The target, a helix-turn-helix domain-containing protein from Bacillaceae: MEIGPLIKLHRIKQSMTQEDLAAGIVSESYLSKIENQKTDASPEVIALLCERLGIQLNAENEDMIKEKAEEWLRFFMMRIVEKNGTQSTKN

The starting binder, a nanobody: EVQLVESGGGLVQTGDSLRLSCAASGSNVSNLVRAWFRQAPGKQRELVARVFPDGYTSYADFAKVRFTISRDTAKQTVYLQMSSLRPEDTAVYYCAVFRGLTWYWGQGTQVTVSS

Residues are numbered sequentially along each chain, not by an antibody scheme. The site was largely helical, and the nanobody met it mainly with two loops. CDR2 faced the target's Q14, S15, M16, D20, A23, E51 and R52, forming salt bridges from binder R50 to target D20 and from binder D54 to target R52. CDR3 lay against the target's L9, H10, K13 and Q14.

All structures and binding outcomes here were predicted by computer, and none was measured. Each mutant was made from the best design so far, the incumbent, and compared with it.

The first mutant combined N31→A and L32→Y in CDR1 with R99→I and T102→E in CDR3. The old CDR1 residues only grazed target G54, and the CDR3 pair had no steady contact. The result was a predicted gain, and this mutant became the incumbent. A31 and Y32 both packed on target Q56, with Y32 also hydrogen-bonding to it, while I99 and E102 made no lasting contact. Binder P53 reached target E51, and binder R50 lost its salt bridge. The foothold on Q56 may have helped, but no single mutation could be credited.

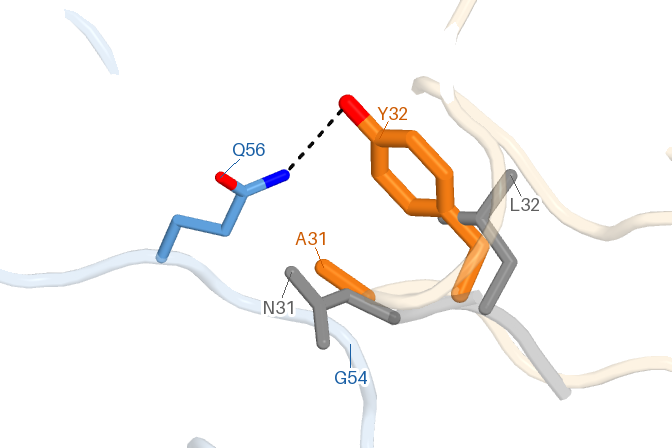
L32→Y and N31→A near target G54 and Q56, with old side chains in gray, new ones in orange and target residues in blue. Each close-up shows one of several predicted models, with close polar atoms joined by dashes; some don't hold up in repeat predictions, and the text doesn't count them.

F98→L replaced a CDR3 ring that rested on target K13 and Q14. Predicted affinity fell sharply, and the model could not place the nanobody with confidence. A flat ring can cover the hydrocarbon stems of lysine and glutamine, which the smaller, branched leucine probably did less well.

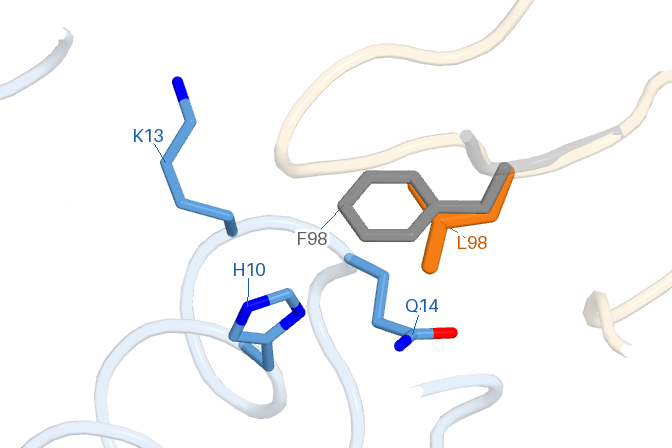
F98→L, overlaid on the incumbent's pose, with target H10, K13 and Q14.

N28→D put a negative charge on a CDR1 position that had no steady contact with the target. Predicted affinity was essentially unchanged, and the incumbent stayed. The aspartate found no partner either, so the charge was presumably too far from the target to matter.

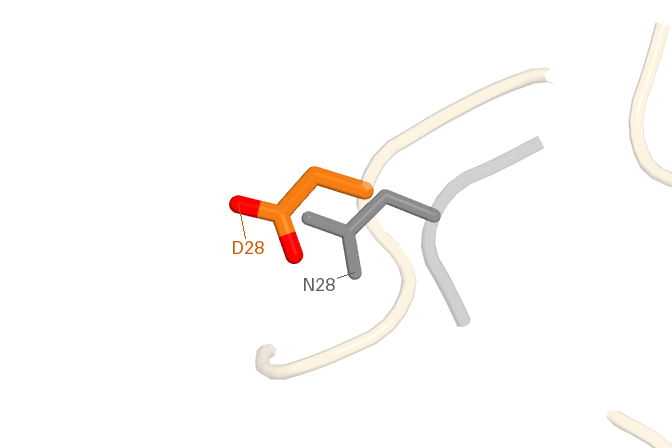
N28→D, with no target residue near enough to be drawn.

Next came Y32→H, R50→K, D54→F and Y56→A together. Y32 had held target Q56, and R50 had packed on target M16 and hydrogen-bonded to the backbone of Q14 and S15. D54 lay against target E51 and R52, pairing with the latter's charge, while Y56 covered target D20, A23 and R52. The set was computed to be strongly unfavorable, and no reliable pose emerged. Removing an acid and a ring from around target R52 was a plausible cause, though the mutations could not be separated.

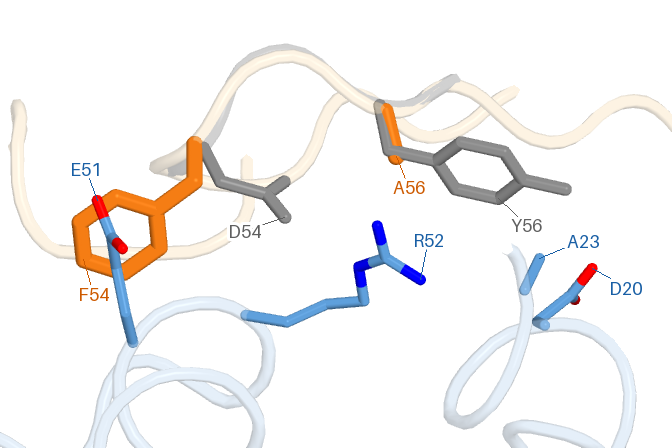
D54→F and Y56→A, overlaid on the incumbent's pose, with target D20, A23, E51 and R52.

A31→L and Y32→V altered the residues on target Q56. In the same mutant, Y56→S removed the ring from target D20, A23 and R52, and S58→T changed a hydrogen-bond partner of D20. A large predicted loss followed. L31 still packed on Q56, but V32 lost touch with the target. Binder S56 made only a hydrogen bond to R52, and T58 met D20 without one. Binder R50 also came off target M16, and binder L101 off target A69. Giving up both tyrosines probably cost too much packing surface.

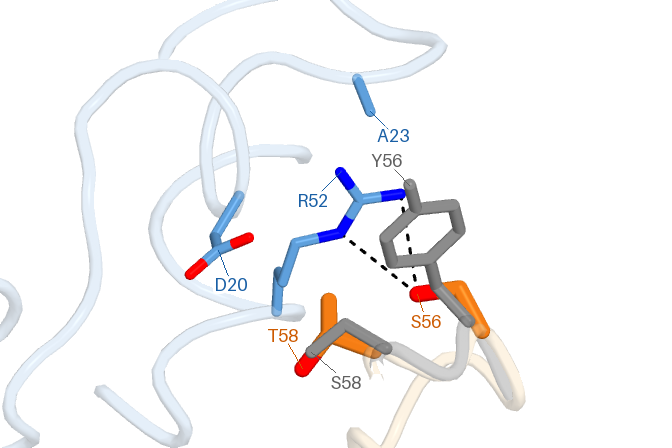
Y56→S and S58→T beside target D20, A23 and R52.

D54→Q swapped the aspartate that touched target E51 and paired with target R52 for a longer, neutral amide. Predicted affinity dropped steeply, and the complex had no dependable pose. Glutamine can hydrogen-bond but cannot form a salt bridge, which suggested that the ion pair mattered.

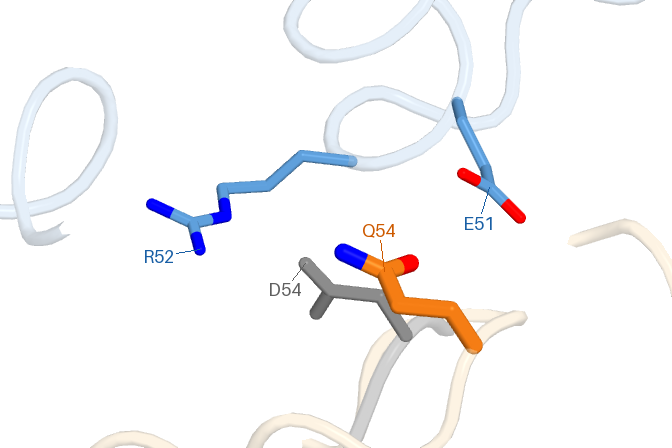
D54→Q beside target E51 and R52.

F52→G removed the whole side chain of a CDR2 residue that packed on target M16 and R52. The mutation was computed to be favorable and was carried forward. The glycine hardly touched the target, but its neighbors rearranged. Binder R50 traded its hydrogen bonds to the backbone of target Q14 and S15 for bonds to the Q14 side chain and the R52 backbone. Binder V33 gained packing on target Q14, while binder P53 left target R52. The ring had apparently been obstructing a better fit, so its own contacts were a poor guide to its worth.

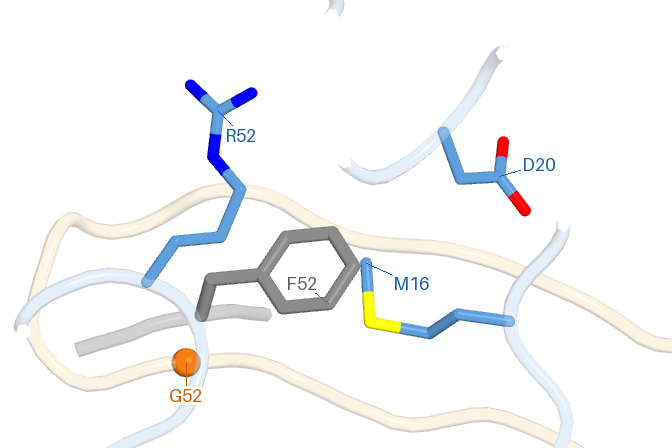
F52→G with target M16, D20 and R52.

D54→E kept the charge that paired with target R52, beside E51, but lengthened the side chain by one carbon. Predicted affinity fell a long way. The glutamate packed on both residues without forming the salt bridge, and new hydrogen bonds from binder Y56 and S58 to target D20 did not compensate. Charge alone seemed insufficient: the carboxylate also had to sit at the right distance.

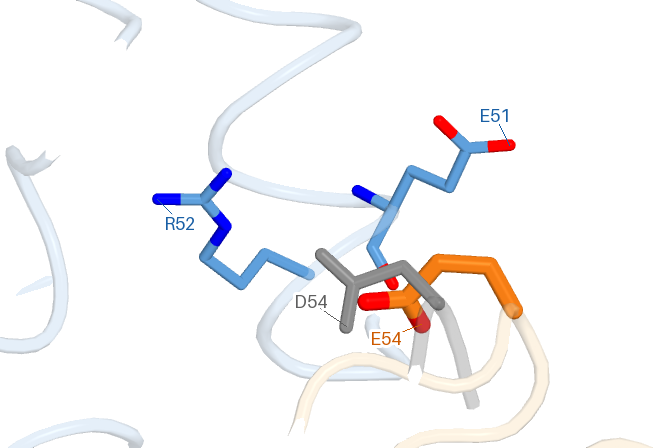
D54→E beside target E51 and R52.

D54→W offered the same partners, target E51 and R52, a large aromatic ring in place of the acid. This was computed to be highly unfavorable. The tryptophan packed only on E51. Binder Y56 gained a hydrogen bond to the target D20 backbone, but binder A31, V33 and Y56 lost their packing on target Q56, L53 and A23, respectively. Besides removing the ion pair, the bulk probably shifted the surrounding loops.

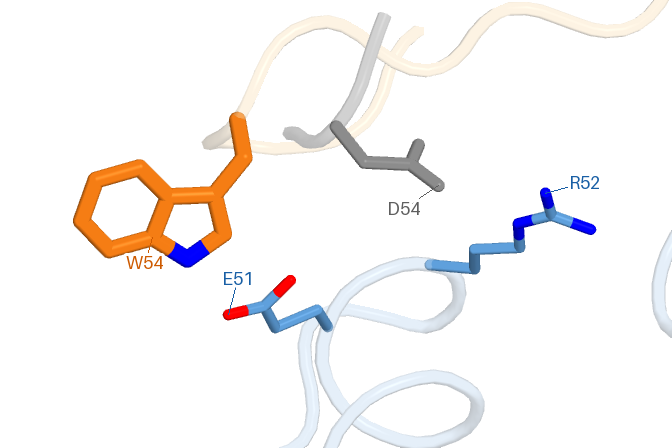
D54→W beside target E51 and R52.

G100→Q added a side chain where CDR3 only brushed target K68. There was no clear predicted gain or loss, so the glycine stayed. The glutamine packed on K68, binder S58 packed on target D20, and the backbone of binder L101 hydrogen-bonded to target K13. These extra contacts brought no evident benefit, perhaps because fixing flexible polar side chains in place has a cost of its own.

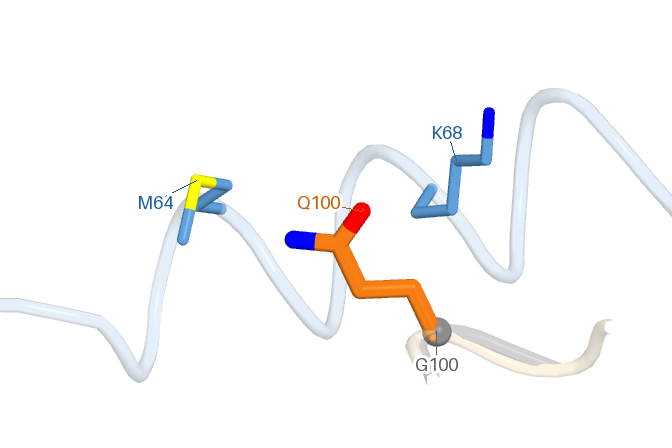
G100→Q near target M64 and K68.

Another mutant joined Y56→D, F98→L, G100→L and E102→R. Y56 had covered target D20, A23 and R52, and F98 now lay on target H10, K13 and Q14. G100 skimmed target K68, and E102 had no steady partner. The predicted loss was severe, with no trustworthy pose. F98→L had already been damaging alone and might have sufficed. An aspartate near target D20 and an arginine near the target's lysines could have added repulsion.

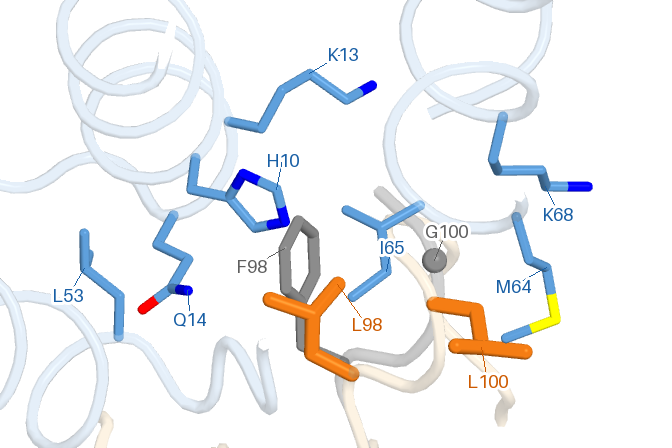
F98→L and G100→L, overlaid on the incumbent's pose, with target residues including H10, K13, Q14 and K68.

G52→Y put a ring where the binder's glycine made only glancing contact with target R52. Predicted affinity fell markedly. The tyrosine packed on target M16 and R52, as the phenylalanine once had. Binder R50 returned to the backbone of target Q14 and S15, losing its bond to the Q14 side chain, and binder V33 came away from target Q14 and L53. This reversal supported the idea that a ring here forced a poorer arrangement on its neighbors.

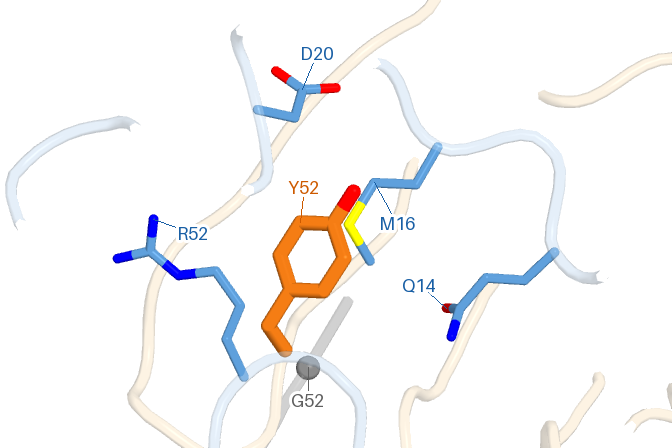
G52→Y with target Q14, M16, D20 and R52.

L101→F enlarged a CDR3 residue that packed on target L9, H10, K13 and A69. Predicted affinity rose, making this mutant the incumbent. The phenylalanine kept those partners and also reached target K68 and W72. Binder A31 exchanged its packing on target Q56 for a backbone hydrogen bond, framework residue L47 met target S15, and binder S58 packed on target D20. The ring probably filled the largely nonpolar space between the target's helices more completely than leucine had.

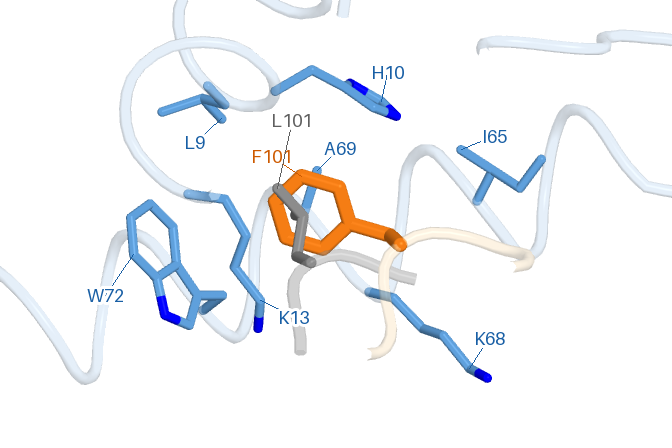
L101→F among target L9, H10, K13, I65, K68, A69 and W72.

A31→L, F98→L, G100→Y and F101→E were then tried as a group. The A31 backbone had bonded to target Q56, F98 lay on target H10 and K13, G100 skirted target M64, I65 and K68, and F101 spanned the patch from target L9 to W72. The combination was computed to be unfavorable. L31 kept the bond and added packing, L98 moved to target Q14, and Y100 scarcely reached target H10. E101 stayed by target L9, H10 and K13 but lost K68, A69 and W72. A salt bridge that binder E102 had by now formed with K68 also disappeared. An acid likely suited this nonpolar patch poorly, although F98→L was an equally reasonable suspect.

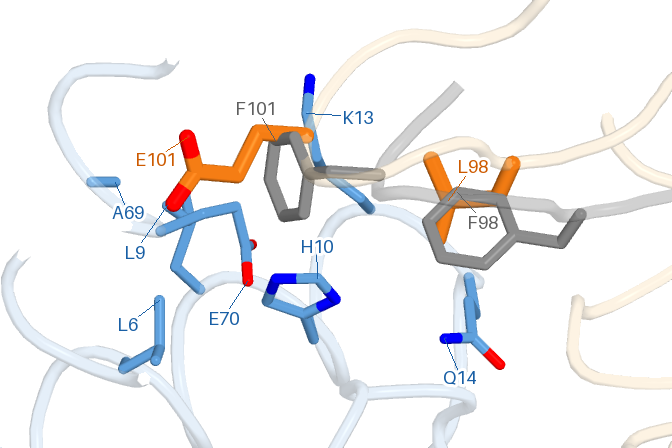
F101→E and F98→L with target residues including L9, H10, K13, Q14 and A69.

V33→I added one carbon to a CDR1 residue nestled against target Q14 and L53. It gave a predicted loss. The isoleucine packed on L53 and G54 but left Q14. Binder R50 lost its hydrogen bond to Q14, binder P53 came off target E51, and the salt bridge from binder E102 to target K68 broke. Space here was probably so tight that a little extra bulk displaced other contacts.

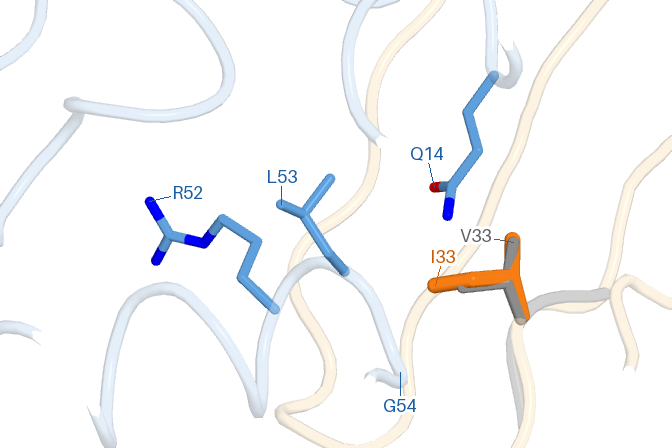
V33→I with target Q14, R52, L53 and G54.

The next mutant carried Y32→G, G52→F, F98→Y and F101→L. Y32 had packed on target Q56, G52 lay just within reach of target R52, F98 rested on target H10 and K13, and F101 extended to target W72. Predicted affinity fell heavily. G32 made no steady contact, and L101 fell short of W72. With binder F52 back on target M16 and R52, binder R50 resumed its old backbone bonds and V33 left target Q14. Y98 hydrogen-bonded to target H10, but its own effect was unknown. Undoing two favorable mutations was the simplest explanation.

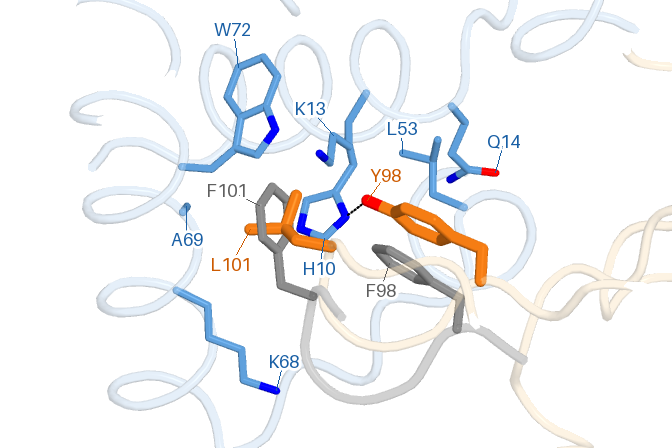
F101→L and F98→Y with target residues including H10, K13, Q14, K68, A69 and W72.

V33→A trimmed the side chain that packed on target Q14 and L53. The mutation was computed to be roughly neutral, and the valine was retained. The alanine only lightly touched target Q14, L53 and G54, while binder A31 went from hydrogen-bonding with target Q56 to packing on it. Taken with the isoleucine result, this suggested that avoiding crowding mattered more here than the valine's own packing.

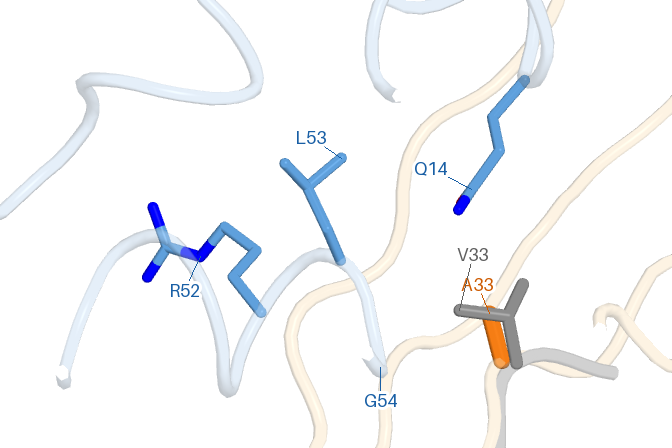
V33→A with target Q14, R52, L53 and G54.

A31→Q, R50→D, F98→W and F101→H were made together. A31 had bonded to target Q56, while R50 packed on target M16 and hydrogen-bonded to Q14 and the R52 backbone. F98 and F101 shared target H10 and K13, with F101 continuing to W72. The outcome was a large predicted loss, and the model settled on no credible pose. Aspartate lacks arginine's reach and hydrogen-bond donors, and histidine is more polar than phenylalanine, but the blame could not be assigned.

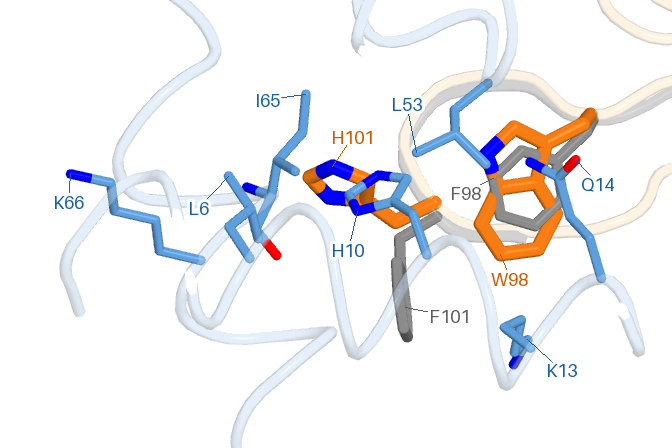
F101→H and F98→W, overlaid on the incumbent's pose, with target residues including H10, K13, Q14 and I65.

A31→L, on its own, enlarged the residue whose backbone hydrogen-bonded to target Q56. Predicted affinity held about level, and the alanine remained. The leucine preserved the bond and added packing on Q56. The backbone of binder F101 bonded to target K13, and binder P53 left target E51. A backbone bond can survive a change of side chain, which may explain the tolerance.

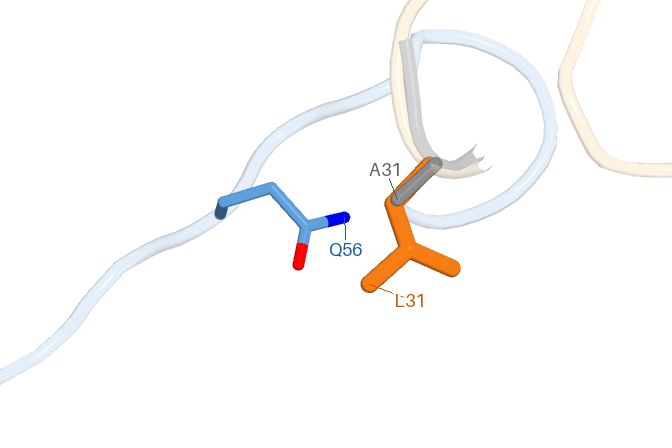
A31→L beside target Q56.

The best design overall was the incumbent established by L101→F, which also carried N31→A, L32→Y, F52→G, R99→I and T102→E. Its predicted affinity was far above that of the starting nanobody, and its interface was modelled with confidence.

Its sequence: EVQLVESGGGLVQTGDSLRLSCAASGSNVSAYVRAWFRQAPGKQRELVARVGPDGYTSYADFAKVRFTISRDTAKQTVYLQMSSLRPEDTAVYYCAVFIGFEWYWGQGTQVTVSS

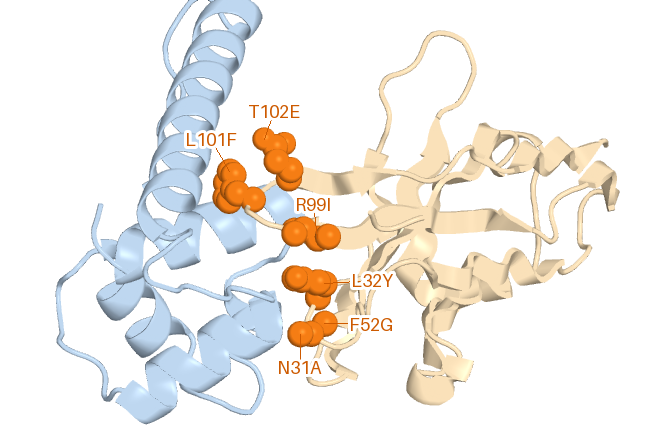
The whole final complex, with the target in pale blue, the binder in pale orange and side chains that differ from the start as orange spheres.

In CDR3, the predictions favored phenylalanine over leucine at two positions: 98, against target H10 and K13, and 101, reaching from target L9 across to K68, A69 and W72. In CDR2 they favored aspartate at 54, paired with target R52, and glycine at 52, which apparently let binder R50 bond to target Q14 and the R52 backbone. Binder R50 and Y56, and Y32 on target Q56, also carried the modelled interface, and E102 paired with target K68, but these were changed only in groups, so the case for each was weaker.

The predictions disfavored a ring at binder position 52, a longer acid, an amide or a bulky ring at 54, and growth beyond valine at 33. The single substitutions tried at 28, 31 and 100 made little difference. Overall, the computed results favored aromatic packing on the target's helices, a short acid precisely placed at its R52, and small side chains where the nanobody had to sit close.